# An antibody against a helical face of a TetR family regulator

The surface we are looking at belongs to a TetR family transcriptional regulator from Pseudomonas. It is mostly helical, with a hydrophobic patch beside a stretch rich in acidic side chains, and an antibody Fv covers both. Every structure and every statement about binding here comes from computation, not experiment.

The target sequence: MAFDRTQQLEQALLAVIAAATKMGVSSDALCAEAVGGLMADRNWQWSLSEHKHGAADEIEEALTKYLLAGVAKSPPTYRESPLL

The starting antibody: VH: DVQLQESGPSLVKPSQTLSLTCSVTGDSVTRGLWSWIRKFPGNRLEYMGYVFDDGNTYYNPSLKSRISITRDTSKNQYYLDLNSVTTEDTATYYCANGKGSYWGQGTLVTVSA VL: DIVLTQSPATLSVTPGNSVSLSCRASQSVLVFLHWYQQKSHESPRLLIKYASARYSGIPSRFSGSGSGTDFTLSINSVETEDFGMYFCQQSLREPFTFGGGTKLEIK

This is the structural model for those sequences.
């Protein structure tokens, strides 16, 4: 059983993590900054205090899933692009 | 209100397989990450492994060749099998939602001849 | 494996006083550090997640701070029900290791 919206949001989150990694941003650092921002919930206008723990958990699980899948399938070939 | 409950034998002989069941209520084992963790005498905690919602597993390298974690989504249960046990595997075994958000009550398993 | 070193191993405190417990990681775990309390014959109870976020239902006398390698759990005005074991855990790199624990005793 799948809820399409939930699966779409998870895939979107994983895609953003993968894209950031391709651009040279560490997935660890990206996810840590996002979690830290949620814990400081007054910094983002759209962030609601009652959702901060649940949203942080989704980011942590996405990072775990991203790292596991990256080992098993098509790891990014991109470590660092030429600087412009 | 997620609840987890371990079940299985409390005594296992060396060289046998330790098999435990985690029964979950209040959430589905098809969602998120489901862990096994053990606590040795002397208060040392060891993360054993998980099954994720896509069916992928992780096993601690210290246990890799002896451990298997599986699930039965129709019963909302997941399982630990630990092969070839020794007295050093005597511990309290916990199932847990996520990496430790909710824990079962724990079950003491003694490995003794 | 990321090693988490907790200190002190045992901490004796008179109820009403405040204490701090230390957890140090062998390499950075960023904010992916969590604190648990375990009383005798009970399961671990999550207190603080992501270094500083108090979990649902946890009294406000508990707080967490730190990032990277150095983390602190603080208990303001310790109550008698607070005694027991305290563990830290990292969730950044598998295996998701635990610290050796700090035993909090009522003096």
């Amino acid at each position: 059983m799948a809820f399409d919206r939930t699966q779409q949001l998870e895939q979107a989150l994983l895609a953003v993590i993968a894209a950031a990694t391709k651009m040279g941003v560490s997935s660890d650092a990206l996810c840590a900054e996002a979690v830290g921002g949620l814990m400081a919930d007054r910094n983002w206008q759209w962030s609601l205090s009652e959702h901060k723990h649940g949203a942080a958990d989704e980011i942590e699980e996405a990072l775990t899933k991203y790292l596991l899948a990256g080992v098993a399938k098509s790891p990014p070939t991109y470590r660092e692009s030429p600087l412009l | 209100d997620v609840q987890l409950q371990e079940s299985g034998p409390s005594l296992v002989k060396p060289s046998q397989t330790l098999s435990l069941t985690c029964s979950v209520t209040g959430d589905s084992v098809t969602r998120g990450l489901w862990s096994w963790i053990r606590k040795f005498p002397g208060n040392r905690l060891e993360y054993m492994g998980y099954v994720f919602d896509d069916g992928n597993t992780y096993y601690n390298p210290s246990l890799k060749s002896r451990i298997s974690i599986t699930r039965d989504t129709s019963k909302n249960q997941y399982y630990l099998d630990l092969n070839s046990v020794t007295t050093e595997d005597t511990a309290t075994y916990y199932c847990a939602n996520g990496k430790g958000s909710y824990w079962g009550q724990g079950t003491l398993v003694t490995v003794s001849a | 494996d990321i090693v988490l070193t907790q200190s002190p191993a045992t901490l004796s405190v008179t109820p009403g006083n405040s204490v701090s417990l230390s957890c140090r990681a062998s390499q950075s775990v960023l904010v992916f550090l969590h604190w648990y309390q375990q009383k005798s014959h009970e399961s671990p109870r999550l207190l603080i997640k992501y270094a500083s976020a108090r979990y649902s239902g946890i009294p406000s006398r508990f707080s967490g701070s730190g990032s990277g390698t150095d983390f602190t759990l603080s208990i303001n005005s310790v109550e008698t029900e607070d005694f027991g074991m305290y563990f830290c855990q990292q969730s950044l790199r598998e295996p998701f290791t635990f610290g050796g624990g700090t035993k909090l005793e009522i003096k």

Antibody residues carry H: or L: for the heavy or light chain, each numbered sequentially; target residues have no prefix. Each candidate is built on the running best and compared with it.

## The aromatic contacts and their neighbours

We begin with H:Phe52Leu + L:Phe32Leu, a large predicted loss. H:Phe52 lies against Glu61, Thr64 and Lys65, whereas leucine keeps only Lys65. L:Phe32 nestles among Cys31, Ala32, Glu60 and Leu63, where leucine just grazes the latter two. The smaller side chains probably leave space unfilled, though we cannot divide the blame.

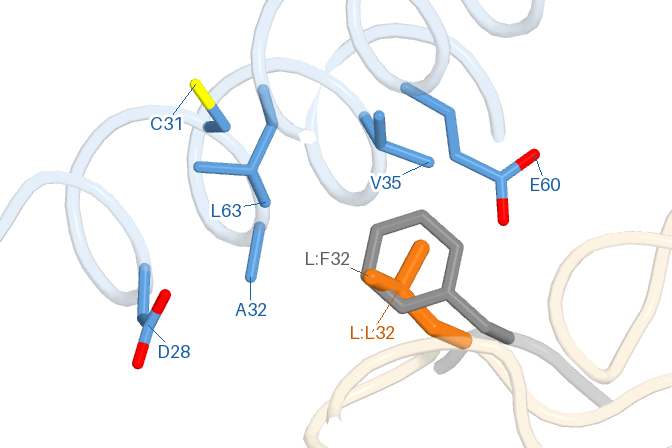
L:Phe32Leu, with the old side chain gray, the new one orange, and target residues including Cys31, Glu60 and Leu63 blue. Throughout, dashed lines are the polar contacts of just the one model drawn; some don't hold up in repeat predictions, and the text doesn't count them.

With H:Leu33Ile + L:Phe32Leu, the modelled interface deteriorates sharply. No reliable pose emerges, so we have no new contacts to read. H:Leu33 starts with little contact, and the replacement shared by both candidates casts suspicion on losing the L:Phe32 ring.

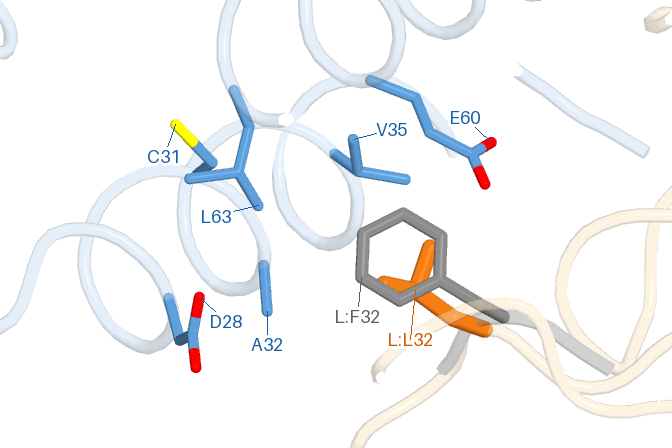
L:Phe32Leu beside Cys31, Ala32, Glu60 and Leu63.

Now take L:Leu30Tyr + L:Glu94Pro: predicted affinity rises, and this becomes the running best. Tyrosine retains Asp28 and Ala32 and adds Ala29. Proline meets Leu68, where glutamate only skimmed Thr64. Either added contact could help, as could removing an acid near an acidic surface. The pose also moves, taking H:Phe52 from Glu61 and Thr64 toward Leu68.

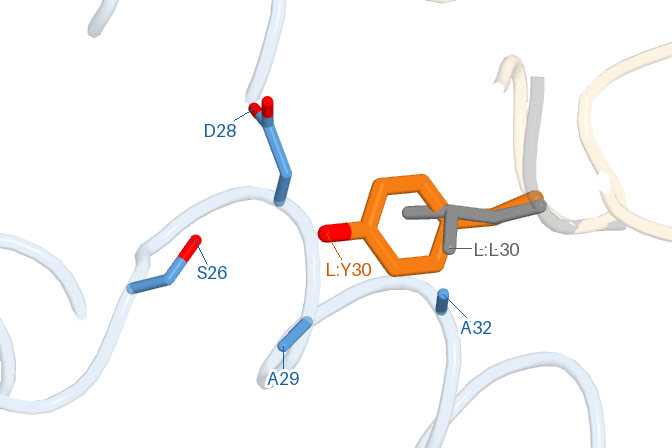
L:Leu30Tyr beside Ser26, Asp28, Ala29 and Ala32.

## The heavy chain along Glu60 to Lys65

H:Phe52Asp + H:Gly98Arg is expected to help, and we carry both forward. Aspartate gives up the ring's packing against Lys65 and Leu68. Arginine, where glycine had no stable contact, makes a salt bridge to Glu60 and a hydrogen bond to Thr64. Charge complementarity is a plausible explanation, but neither replacement is tested alone.

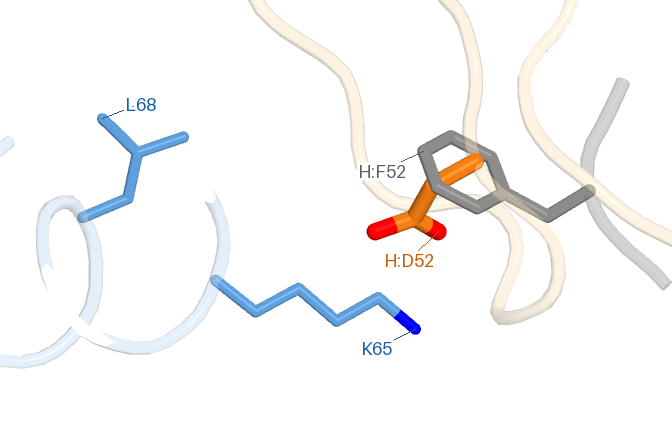
H:Phe52Asp beside Lys65 and Leu68.

For H:Asp53Gln + H:Asp54Thr, predicted affinity hardly moves, so the running best stays. Both aspartates sit near the like-charged Glu10, and H:Asp53 bridges to Lys65. Glutamine instead hydrogen-bonds to Glu61 and Lys65, threonine brushes Phe3 and Gln7, and H:Asp52 takes over the bridge. It looks like an even exchange.

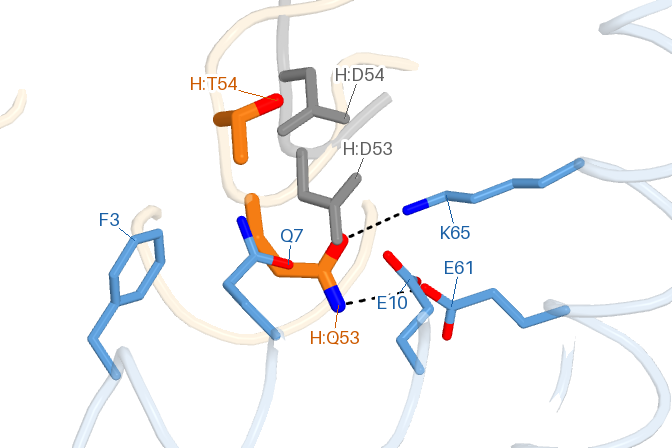
H:Asp53Gln + H:Asp54Thr near Glu10, Glu61 and Lys65.

The candidate H:Leu33Phe + H:Arg98Gly is predicted to be harmless, without a gain. Phenylalanine extends leucine's contact with Glu61 to Thr64 and Lys65, while glycine surrenders arginine's bonds to Glu60 and Thr64. The effects may cancel, and we keep neither replacement.

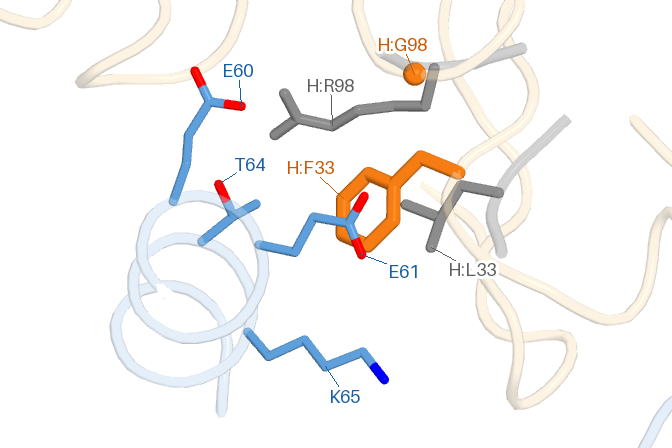
H:Leu33Phe + H:Arg98Gly with Glu60, Glu61, Thr64 and Lys65.

## Around Glu60

L:Tyr50Asp + L:Ser91Asn is expected to hurt badly. In the running best, L:Tyr50 covers Val35, Met39, Ala56 and Glu60, with hydrogen bonds to Asp57, Glu60 and nearby backbone; L:Ser91 also bonds to Glu60. The candidate cannot be placed confidently, but aspartate would presumably lose that coverage and repel the target's acids.

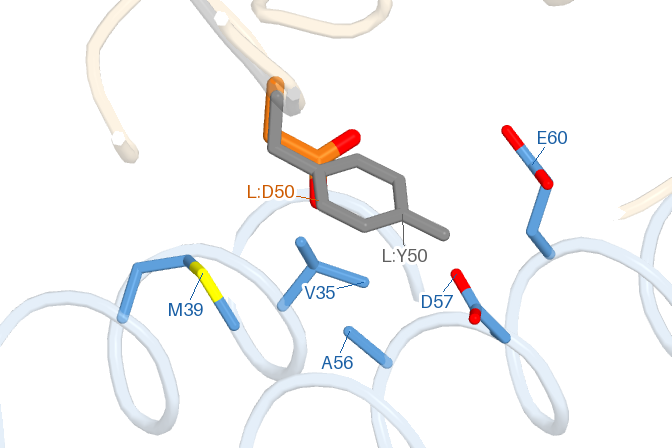
L:Tyr50Asp laid onto the earlier design's pose, near Val35, Asp57 and Glu60.

Predicted affinity falls steeply with H:Asp52Ser + L:Tyr50Ser. The heavy-chain position scarcely reaches Lys65 either way. The light-chain serine keeps only Met39, and L:His34 loses its hydrogen bond to Glu60. The missing tyrosine seems the likelier cause.

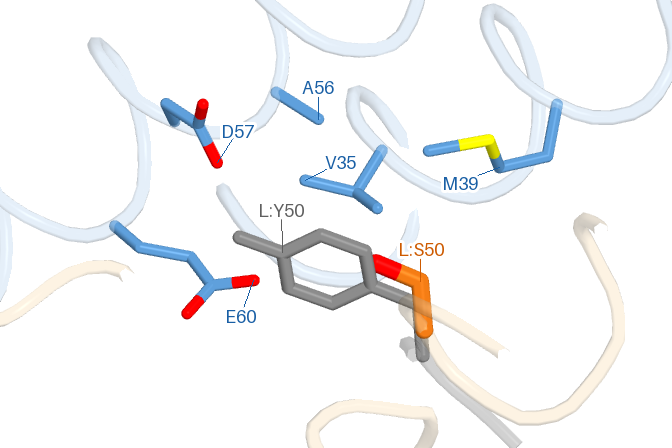
L:Tyr50Ser among Val35, Met39, Ala56, Asp57 and Glu60.

H:Gly55Ser + L:Ser91Asn leaves the modelled interface about as good as before, and is not adopted. Heavy-chain position 55 stays off the target, and asparagine preserves serine's bond to Glu60, although H:Asp53 and H:Arg98 lose their salt bridges. This tolerance points to L:Tyr50Asp as the trouble in the earlier pairing.

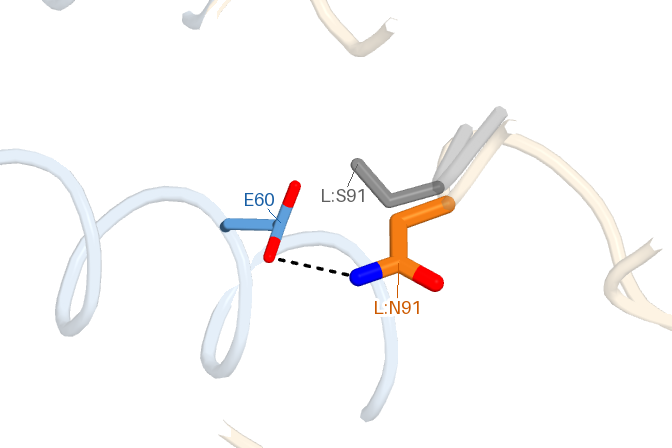
L:Ser91Asn beside Glu60.

What about H:Val51Trp + H:Arg98Thr? Predicted affinity holds level, and the running best stands. Threonine loses arginine's hold on Glu60 and Thr64, but tryptophan newly reaches Thr77 and Tyr78, and H:Lys99 pairs with Glu61. Either these compensate, or the arginine matters less than its contacts suggest.

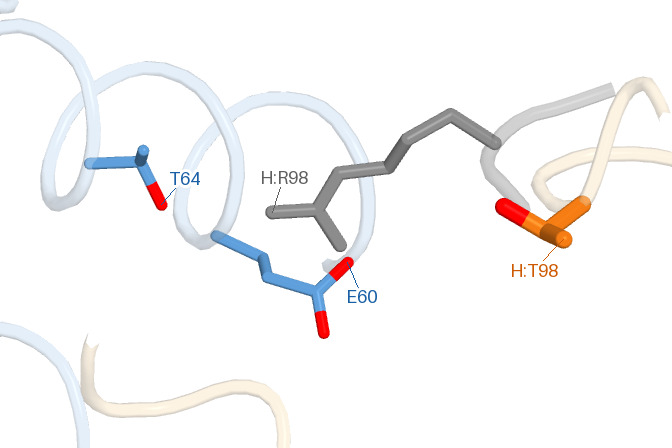
H:Arg98Thr beside Glu60 and Thr64.

L:Tyr50Arg + L:Pro94Ile brings neither a predicted gain nor a loss, so we leave it. Arginine retains tyrosine's contact with Val35 and Ala56 and forms salt bridges to Asp57 and Glu60. Isoleucine meets Thr64 instead of Leu68. A long, positive side chain can apparently stand in for the ring.

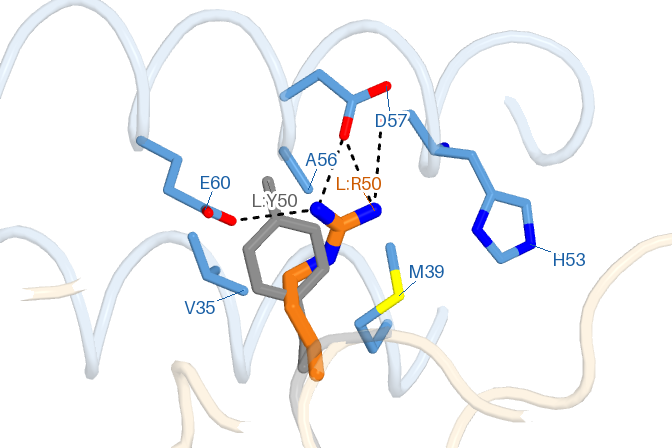
L:Tyr50Arg with Val35, His53, Ala56, Asp57 and Glu60.

## The light chain from Asp28 to Met39

With L:Ala53Tyr + L:Arg93Met, the modelled interface deteriorates. Tyrosine simply rests against Met39, as alanine does. Methionine forfeits arginine's salt bridge to Asp28 and most of its contact with Leu67. That is a likely cost, though the shifted pose also separates L:Val31 from Val35.

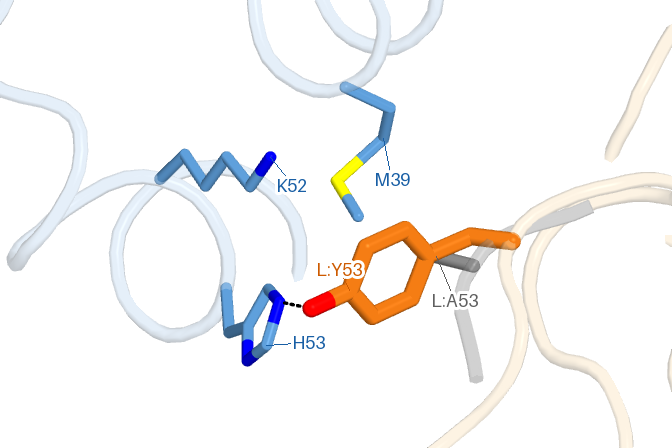
L:Ala53Tyr near Met39, Lys52 and His53.

L:Val31Trp + L:Lys49Tyr is predicted to be very harmful. Valine fits against Ala32 and Val35, while tryptophan only grazes Ala32. Tyrosine trades lysine's salt bridges to Asp57 and Glu60 for contacts with Met39 and His53. As the pose changes, L:Phe32 leaves Cys31 and Leu63. Excess bulk and lost charge may both contribute.

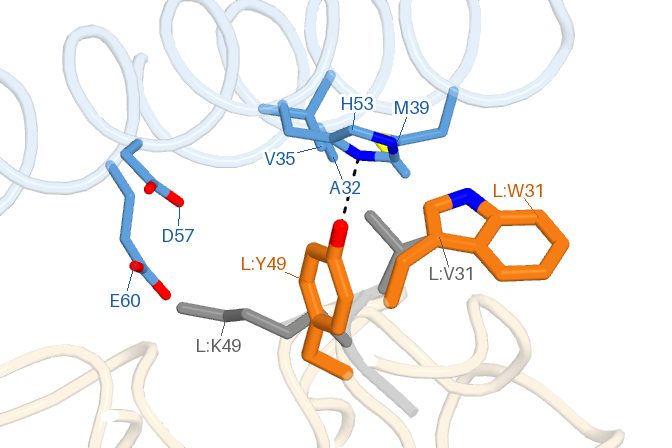
L:Val31Trp + L:Lys49Tyr with Ala32, Val35, His53, Asp57 and Glu60.

## The acidic stretch and its surroundings

Moving to H:Gly55Asp + H:Lys99Ala, we find predicted affinity essentially unchanged and keep neither. Aspartate finds no steady partner, and alanine almost loses touch with Asp57. In the running best, lysine leans on that residue without a salt bridge, so perhaps little is sacrificed.

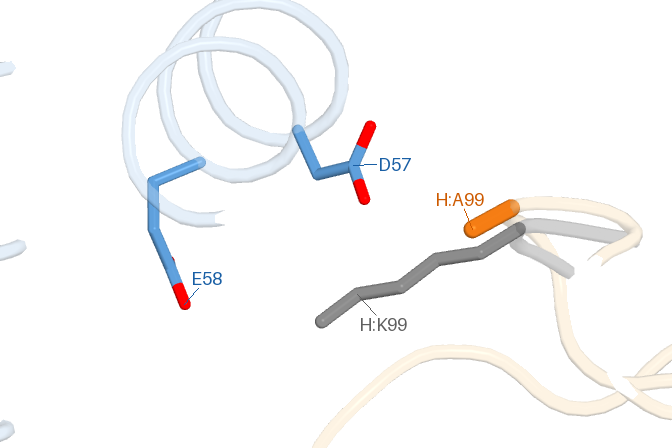
H:Lys99Ala beside Asp57 and Glu58.

H:Asp53Leu + H:Gly55Ser is expected to make little difference, and the running best remains. Leucine, just brushing Thr6, removes both the attraction to Lys65 and the repulsion from Glu10 and Glu61, which may balance. Serine again stays clear of the target.

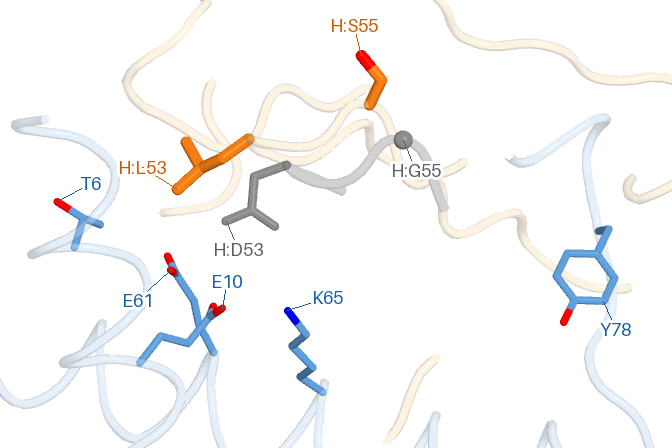
H:Asp53Leu + H:Gly55Ser with Thr6, Glu10, Glu61 and Lys65.

The pair H:Gly55Tyr + L:Tyr50Phe is predicted to be neutral and is set aside. The new tyrosine makes no lasting contact. Phenylalanine loses the old tyrosine's hydrogen bonds yet still covers Val35, Met39, Ala56 and Glu60, suggesting that filling this space matters more than the hydroxyl.

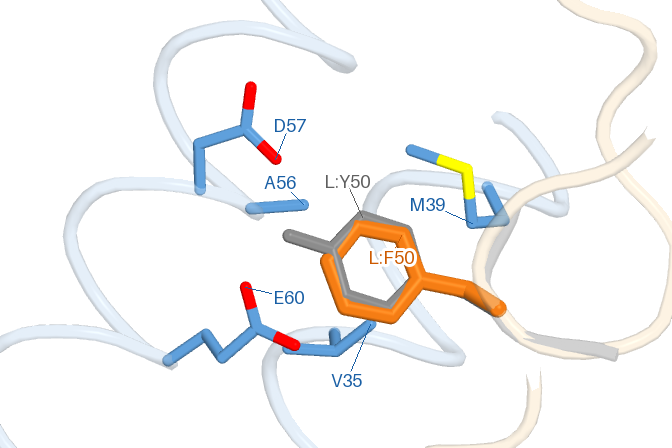
L:Tyr50Phe among Val35, Met39, Ala56, Asp57 and Glu60.

With H:Leu33Phe + H:Lys99Arg, the modelled interface improves, giving a new running best. Phenylalanine adds Thr64 and Lys65 to leucine's contact with Glu61. Where lysine merely touched Asp57, arginine's broad guanidinium group forms salt bridges with Asp57, Glu58 and Glu61. Both may contribute, and this time the ring arrives with H:Arg98 still present.

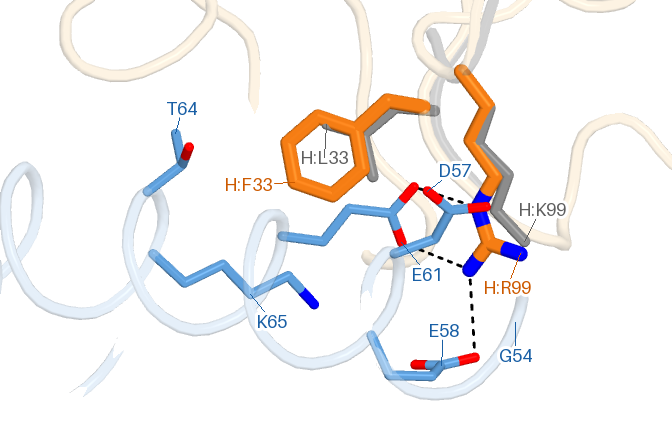
H:Leu33Phe + H:Lys99Arg with Asp57, Glu58, Glu61, Thr64 and Lys65.

H:Arg99Lys + L:Tyr30His gives a predicted loss. Lysine stays against Asp57 but loses arginine's salt bridges, while histidine keeps tyrosine's partners, Asp28, Ala29 and Ala32. That implicates the lost arginine, although the smaller ring and altered pose could share responsibility.

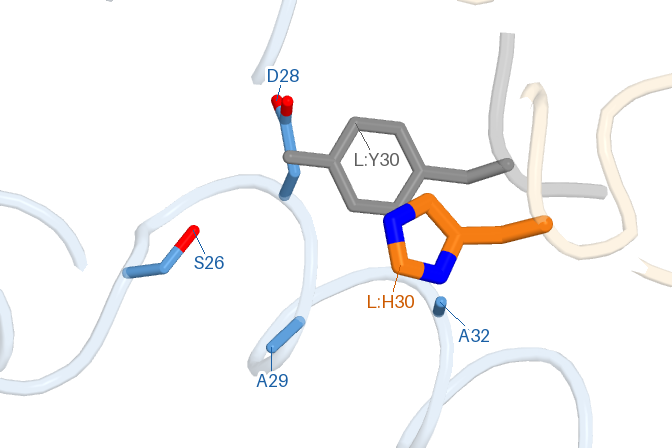
L:Tyr30His beside Ser26, Asp28, Ala29 and Ala32.

## The whole interface

The best design overall carries H:Leu33Phe + H:Phe52Asp + H:Gly98Arg + H:Lys99Arg + L:Leu30Tyr + L:Glu94Pro. It is a large predicted gain over the start, with a confidently modelled interface.

Its sequence: VH: DVQLQESGPSLVKPSQTLSLTCSVTGDSVTRGFWSWIRKFPGNRLEYMGYVDDDGNTYYNPSLKSRISITRDTSKNQYYLDLNSVTTEDTATYYCANRRGSYWGQGTLVTVSA VL: DIVLTQSPATLSVTPGNSVSLSCRASQSVYVFLHWYQQKSHESPRLLIKYASARYSGIPSRFSGSGSGTDFTLSINSVETEDFGMYFCQQSLRPPFTFGGGTKLEIK

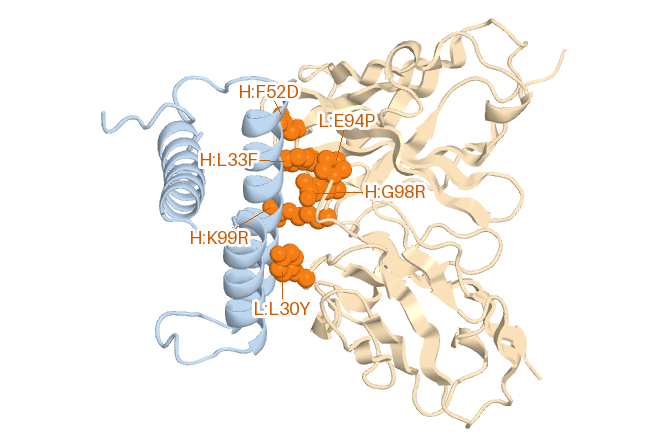
The whole final complex, with the target pale blue, the binder pale orange, and side chains that differ from the start as orange spheres.

So what does this target want? Over the hydrophobic patch, the predictions favor side chains that fill the available space: a ring at L:Phe32, and a ring or long arginine at L:Tyr50, beside a compact L:Val31. The favored combinations extend that packing with L:Tyr30, L:Pro94 and H:Phe33.

Facing the acids, they favor positive charge: H:Arg99 across Asp57, Glu58 and Glu61, L:Lys49 at Asp57, L:Arg93 at Asp28 and, less certainly, H:Arg98 at Glu60. Heavy-chain positions 53 to 55 look permissive. Since replacements come in pairs, these assignments remain inferences, but the predictions argue against shrinking L:Phe32, putting a short polar or acidic residue at L:Tyr50, crowding L:Val31, or removing the charges of L:Lys49 and L:Arg93.